User: The target is a bacterial cupin: MKDIEIVPFPPSGYHPLVDFESWRVAVLRPCEDLLPENLNHLQKHLYTDEVFVLLSGKCALYTAGCEEIPGDIVKTEMRLHEVYNVKKGVWHTHTLCEDAEVLIIENQDTGDENSPKYPLSKDMHNRILELEKE

The starting binder is a nanobody, with both chains numbered sequentially: QLQLVESGGGLVQAGGSLRLSCTASGSAIKMGWFRQGPGKEREFVAVIYPVSGRTYYVDSVKGRFTISRDNAKNTLYLQMNSLKSEDTAVYYCAAVGRGSKDYNYWGKGTRVTVSS

Folding the sequences together gives this model.
Amino acid sequence: MKDIEIVPFPPSGYHPLVDFESWRVAVLRPCEDLLPENLNHLQKHLYTDEVFVLLSGKCALYTAGCEEIPGDIVKTEMRLHEVYNVKKGVWHTHTLCEDAEVLIIENQDTGDENSPKYPLSKDMHNRILELEKE
Amino acid sequence: QLQLVESGGGLVQAGGSLRLSCTASGSAIKMGWFRQGPGKEREFVAVIYPVSGRTYYVDSVKGRFTISRDNAKNTLYLQMNSLKSEDTAVYYCAAVGRGSKDYNYWGKGTRVTVSS
């Protein structure tokens, strides 16, 4: 076993890179499902905060509160050298430019089984598309 | 790399119980059971995250099936109680390895037949 495990970034989408004990480091890169016009749901994680760190390019985070039904959609444009901690239970999604790379840290036991999705209504989706233009 | 071997399948009367076992050759990010009934698509049954111990079930088995794991033996269990004819299927042990988001290791399956 090597003293340092080296994991290259995959070309697109969300991928776990390191899973150890209770924590996970993953990368998020653009993919077809994450194009603003193709977004179809918000997601929340029941048992983890989700930390986002922008490594290159541009990424916007969209959050909609922590109630059972999503509330108003708020855009947060990420900047380099800042840490964005999306709290557990917060409805969210994100948009990425073509060359975006985002590091993610979250609990290792995070998956579809504990991450409910909420379908975007036409109004919610249009709101995100409007915010993307600003 | 990760090898999964199921056992414990068989024929059982409706209302009965059966315990499935799956021995794993190593650690996984999560481990679960899937099943495929006659002429049907393979469907999720239950999953456990070995480190946290969190478990999740498909609605149709909640309250009847219990997934558990002996971490020391790398053995996954599925306790199936109050069995119904619709539980008849080949049951597969599956695991997600390090660095993957998808189930990438699968056992050969063990057949469960629930007779009325």

Expert: All structures and binding changes here are computed predictions, not laboratory measurements.

User: The first trial changes the binder's serine 100 to arginine. The serine only grazes target Pro16. What happens?

Expert: Predicted binding is essentially unchanged, so the starting design remains the current lead. Arginine reaches toward target Pro16, Asp19 and Arg24, but apparently too loosely to matter.

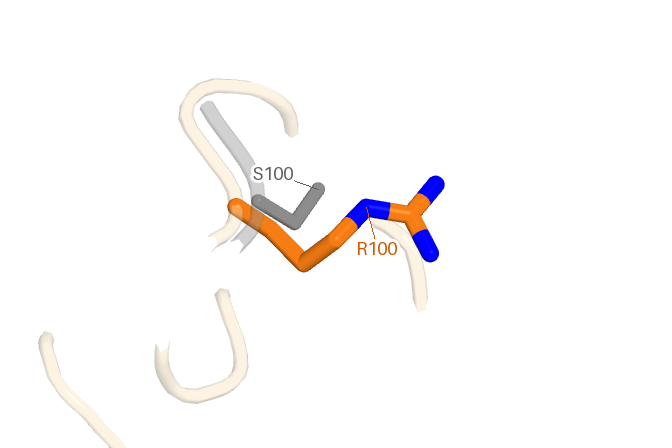
Serine 100 to arginine, with the old side chain gray and the new one orange; target residues, blue in close-ups, are too distant to appear. Throughout, dashed lines are the polar contacts of just the one model drawn; the text follows the consensus of the predictions, so the two can differ.

User: What about isoleucine 29 to serine, valine 47 to alanine and glycine 99 to asparagine together? On the target, the isoleucine rests against Asp19, the valine meets Glu113, and the glycine skims Pro16 and Asp19.

Expert: The combination is predicted to be harmless, but is not kept. All three new residues make only light contact. Binder Tyr56 and Lys101 lose their packing against target Tyr47 and Pro16, while binder Lys30 settles against target Glu113, which may compensate.

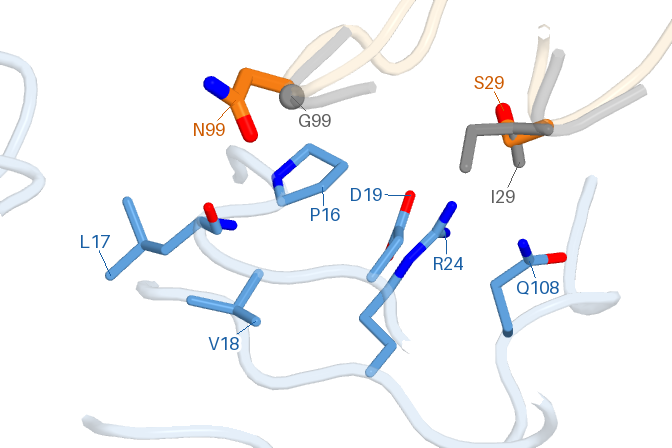
Isoleucine 29 to serine and glycine 99 to asparagine, near target Pro16, Leu17, Asp19, Arg24 and Gln108.

User: Next come lysine 30 to asparagine, valine 47 to tyrosine and lysine 101 to valine. Lys30 forms a salt bridge with target Glu113, which binder Val47 also touches, and Lys101 lies against target Pro16.

Expert: This variant is expected to be a far weaker binder and is dropped. It cannot be placed reliably on the target. Losing the charge pair or crowding Glu113 with a ring could be responsible, but this trial cannot separate the replacements.

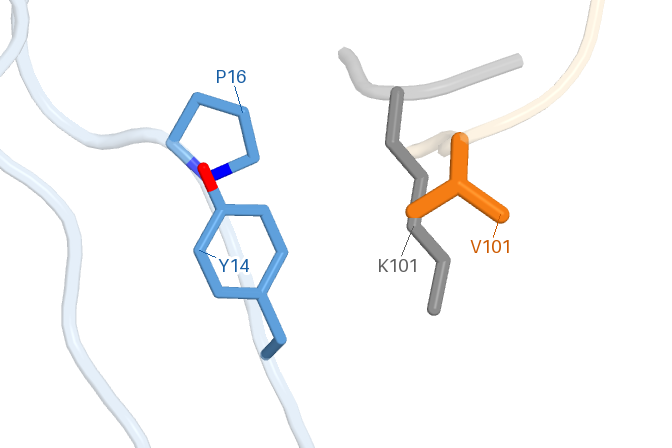
Lysine 101 to valine, overlaid on the earlier design's pose beside target Tyr14 and Pro16.

User: And lysine 101 to methionine alone, at that contact with target Pro16?

Expert: It performs about like the current lead in silico and is not adopted. Methionine lies against target Tyr14, Pro16 and Arg24, suggesting that a long, flexible side chain serves here without a positive charge.

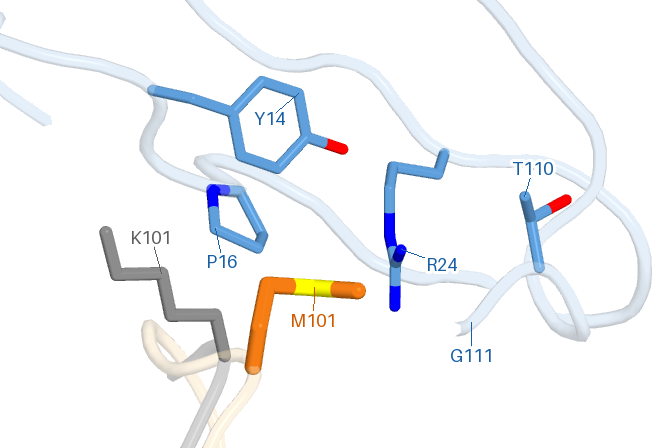
Lysine 101 to methionine, with target Tyr14, Pro16 and Arg24.

User: How does proline 50 to leucine fare? The proline has no consistent contact with the target.

Expert: Predicted binding is improved, and this becomes the current lead. Leucine has no consistent contact either, so direct contacts don't explain the gain. Removing proline's backbone constraint might help the surrounding loop settle.

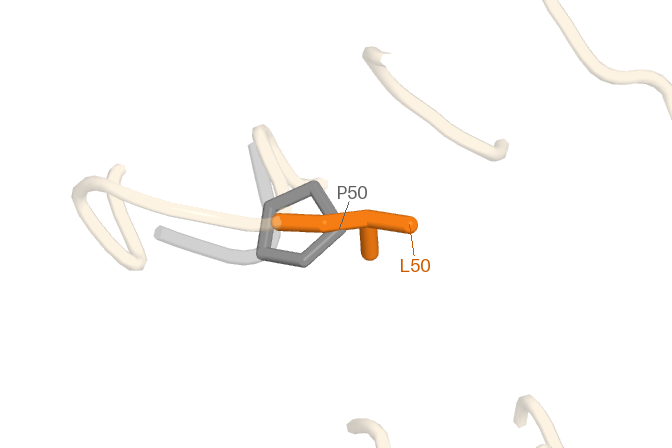
Proline 50 to leucine, with no target residue near enough to show.

User: With Leu50 in place, what about tyrosine 49 to histidine? The tyrosine leans on target Asp109 and hydrogen-bonds to target Glu113.

Expert: The replacement is predicted to be harmless, and the current lead stays. Histidine still leans on Asp109 and hydrogen-bonds to its backbone, although binder positions 49 and 103 both lose their bonds to target Glu113. Another polar ring seems an adequate substitute.

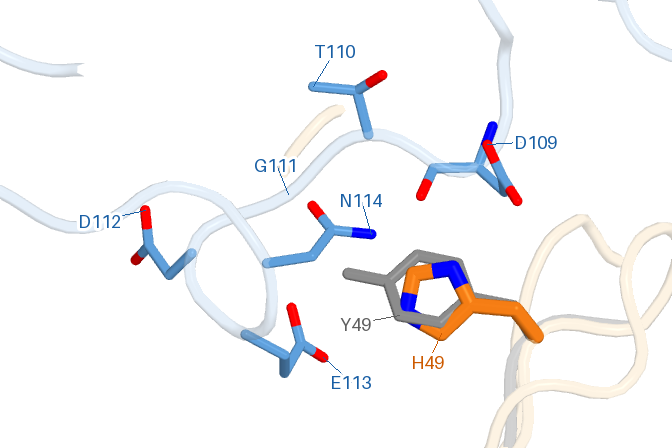
Tyrosine 49 to histidine, beside the target stretch from Asp109 to Asn114.

User: Suppose the only change is lysine 30 to asparagine, at the salt bridge with target Glu113.

Expert: That design is predicted to bind far worse and is discarded. The shorter, neutral asparagine hardly reaches Glu113, and the binder shifts on the target. The salt bridge probably anchors the interface, and its loss could be enough to explain the earlier result for the trio containing this replacement.

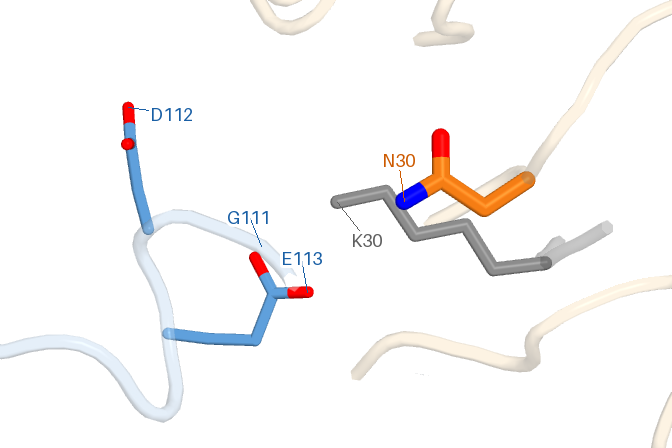
Lysine 30 to asparagine, with target Gly111, Asp112 and Glu113.

User: What does tyrosine 49 to glycine do, given the tyrosine's contacts with target Asp109 and Glu113?

Expert: It underperforms in silico, so Tyr49 stays. Glycine only brushes Asp109 and loses the bond to Glu113. A new hydrogen bond from the backbone of binder Ser100 to target Arg24 apparently cannot make up for the packing that either ring supplies.

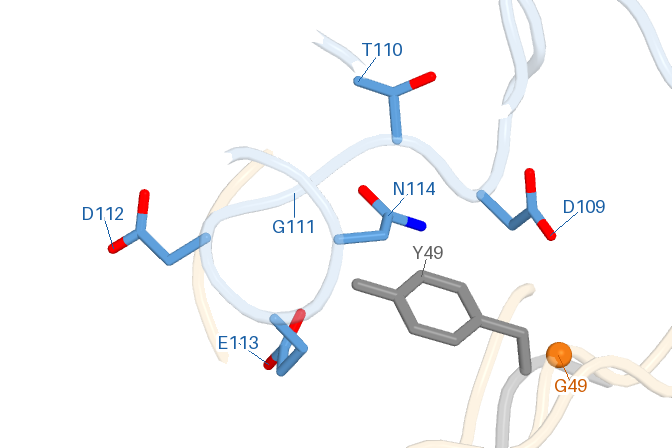
Tyrosine 49 to glycine, alongside target residues Asp109 through Asn114.

User: Now take valine 51 to asparagine, arginine 98 to proline and serine 100 to arginine. On the target, the valine touches Glu21, the arginine hydrogen-bonds to the Asp19 backbone, and the serine grazes Pro16.

Expert: Predicted binding is about the same, and none of these is carried forward. Asn51 keeps the contact with target Glu21, Pro98 skims target Asp19, and Arg100 brushes target Pro16 and Asp19. The lost hydrogen bond seems dispensable in this combination.

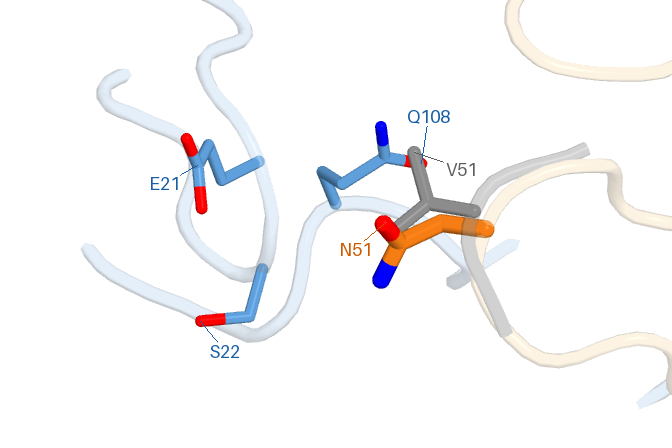
Valine 51 to asparagine, with target Glu21, Ser22 and Gln108.

User: What about valine 51 to glycine, valine 96 to alanine and glycine 99 to phenylalanine? Val51 touches target Glu21, Val96 has no lasting target contact, and Gly99 skims target Pro16 and Asp19.

Expert: This is expected to be a far stronger binder, and it becomes the current lead with all three replacements. Phe99 lies against target Val7 and Leu17, and its backbone hydrogen-bonds to target His15. Ala96 has no lasting contact. The backbones of binder Gly51 and Ile29 now bond to target Gln108, which binder Tyr49 also touches, and binder Ser52 bonds backbone to backbone with target Glu21.

In exchange, Ile29 stops packing against target Gln108, Ser52 loses its bond to target Asp109, and binder Arg54 leaves target Tyr47. Glycine plausibly lets the loop fit closer while phenylalanine covers a hydrophobic patch, though this trial cannot divide the credit.

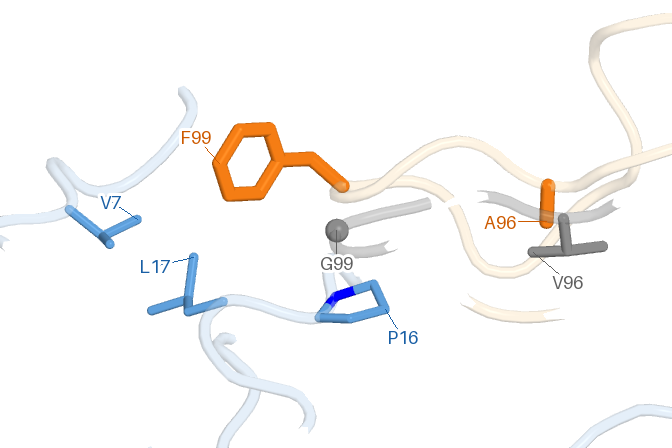
Glycine 99 to phenylalanine and valine 96 to alanine, with target Val7, Pro16 and Leu17.

User: On that design come isoleucine 29 to lysine, lysine 30 to histidine and tyrosine 56 to histidine. Ile29 touches target Pro16 and Asp19 besides bonding to Gln108, and Lys30 pairs with target Glu113. Tyr56 rests on target Tyr47 and Asn114 and hydrogen-bonds to Asp109 and Asn114.

Expert: Predicted binding is greatly reduced, and the current lead stands. No dependable binding arrangement emerges. Losing Lys30 is a likely contributor, given the asparagine result, but the other replacements may also hurt.

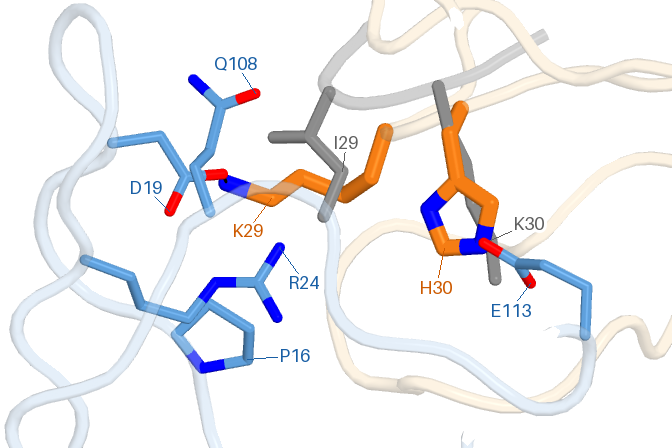
Isoleucine 29 to lysine and lysine 30 to histidine, with target Pro16, Asp19, Gln108 and Glu113.

User: What happens with glycine 51 to tyrosine? The glycine's backbone bonds to target Gln108.

Expert: The replacement is predicted to be very harmful and is not kept. Tyrosine meets target Glu21 and Ser22, but binder positions 29 and 51 lose their backbone bonds to target Gln108, and Ser52 loses its bond to target Glu21. The ring probably props the loop away.

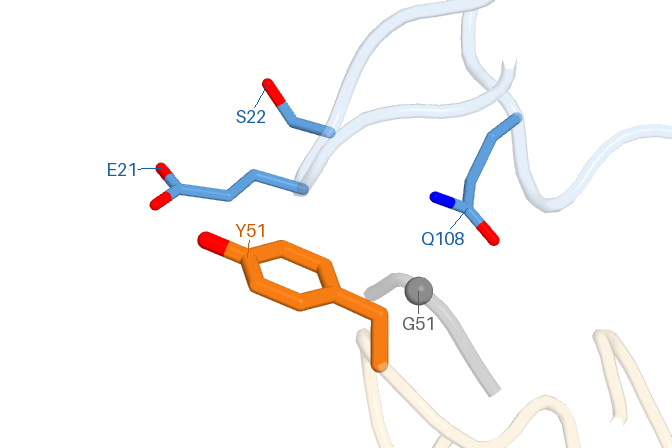
Glycine 51 to tyrosine, beside target Glu21, Ser22 and Gln108.

User: And leucine 50 to phenylalanine, glycine 51 to valine and phenylalanine 99 to glycine? On the target, the leucine grazes Gln108, the glycine bonds to it, and the phenylalanine covers Val7 and Leu17 and bonds to His15.

Expert: This set underperforms by a wide margin in silico and is set aside. Phe50 finds no stable contact, Val51 returns to target Glu21, and Gly99 only skims target Pro16 and Asp19. The same backbone bonds disappear along with the hydrophobic contact, so both reversions may contribute.

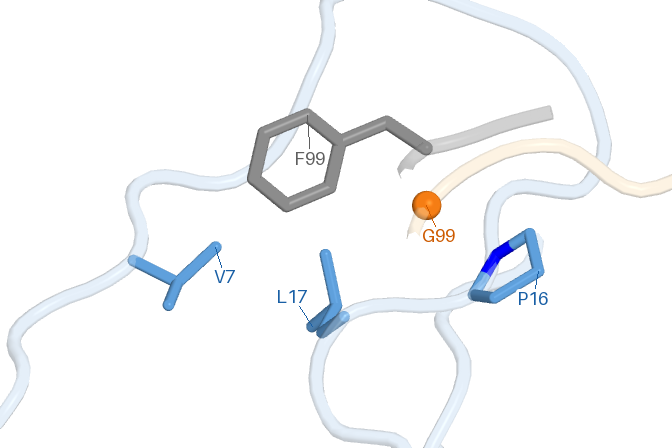
Phenylalanine 99 to glycine, with target Val7, Pro16 and Leu17.

User: How about glycine 51 to asparagine, again at the backbone bond to target Gln108?

Expert: It is predicted to bind far worse, so Gly51 stays. Asparagine touches Gln108 without that bond, and binder Ser52 loses its backbone bonds to target Glu21 and Gln108. Asparagine may have seemed harmless earlier because it replaced valine, which also lacks the close fit.

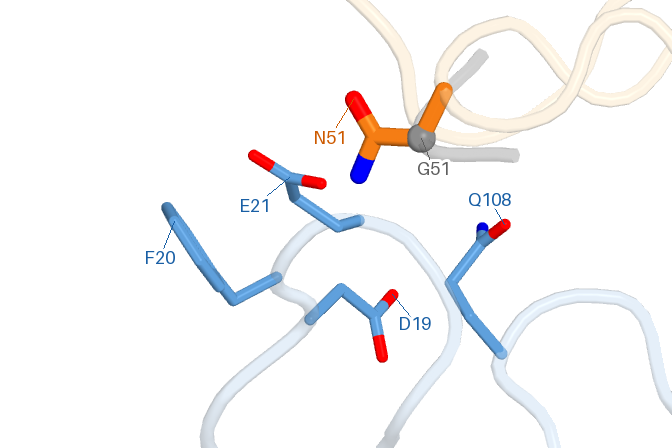
Glycine 51 to asparagine, near target Asp19, Phe20, Glu21 and Gln108.

User: What of tyrosine 49 to threonine? The tyrosine now lies along target Gln108, Asp109 and Thr110, and hydrogen-bonds to Glu113 and the Gly111 backbone.

Expert: The variant is expected to be a much weaker binder and is dropped. Its position on the target is too uncertain to assign contacts. Threonine keeps a hydroxyl, but is probably too short to span this loop as a ring does.

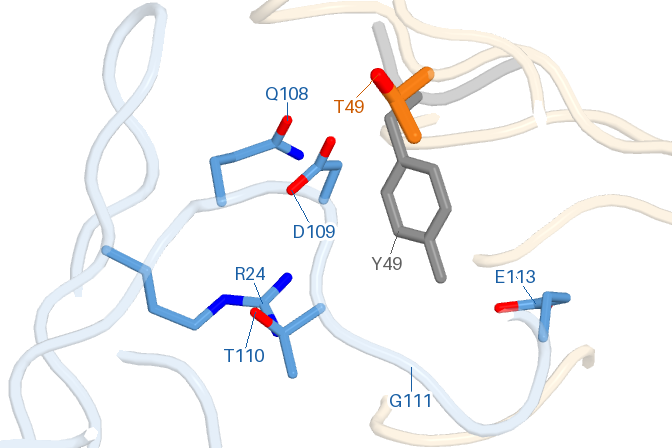
Tyrosine 49 to threonine, with target Gln108, Asp109, Thr110, Gly111 and Glu113.

User: And glycine 51 to threonine, where the glycine bonds to target Gln108?

Expert: Predicted binding is sharply reduced, leaving the current lead in place. Threonine rests against Gln108 without the backbone bond, and binder Ser52 loses its bond to target Glu21. As with tyrosine and asparagine, a side chain seems to obstruct the fit or disfavor a backbone shape that glycine allows.

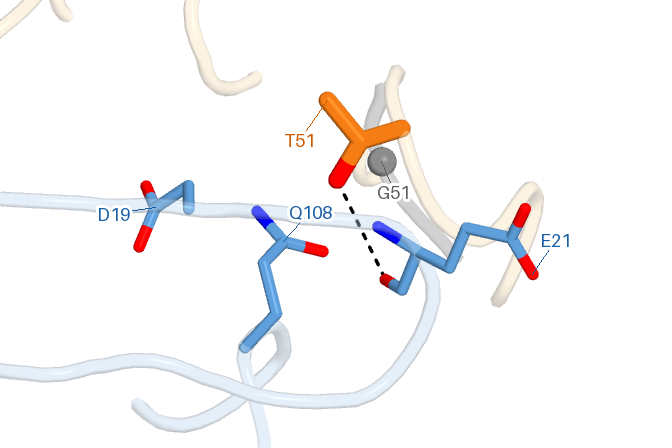
Glycine 51 to threonine, beside target Asp19, Glu21 and Gln108.

User: Which design is best overall?

Expert: It combines proline 50 to leucine, valine 51 to glycine, valine 96 to alanine and glycine 99 to phenylalanine. It is predicted to bind far better than the start, with a confidently modelled interface: QLQLVESGGGLVQAGGSLRLSCTASGSAIKMGWFRQGPGKEREFVAVIYLGSGRTYYVDSVKGRFTISRDNAKNTLYLQMNSLKSEDTAVYYCAAAGRFSKDYNYWGKGTRVTVSS

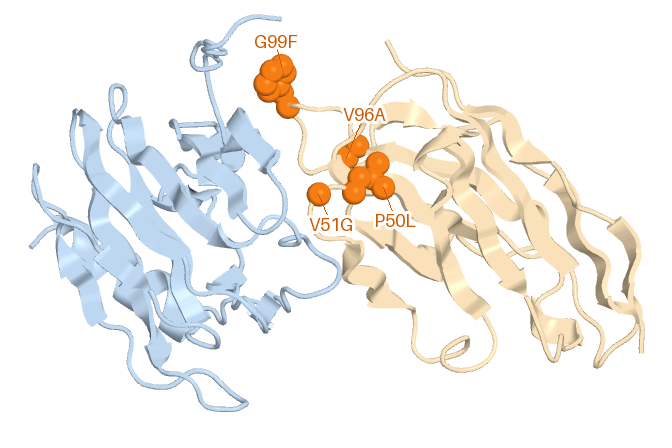
The final complex, with the target pale blue, the binder pale orange and the changed side chains as orange spheres.

User: What does this target want from a binder?

Expert: The predictions favor a hold on the target's acidic loop from Gln108 to Asn114. Binder Lys30 supplies a long, positive side chain for target Glu113, and position 49 supplies a polar ring: tyrosine, or histidine in an earlier design. Binder Tyr56 and Tyr103 add hydrogen bonds, though neither is tested alone.

They also favor leucine over proline at binder position 50, and glycine at 51, where the loop's backbone meets target Gln108 and Glu21. Phenylalanine at 99 appears to suit target Val7 and Leu17, although its effect is never isolated. Binder positions 100 and 101 look more tolerant. For predicted binding, the things to avoid are replacing Lys30, removing the ring at 49 and adding a side chain at 51.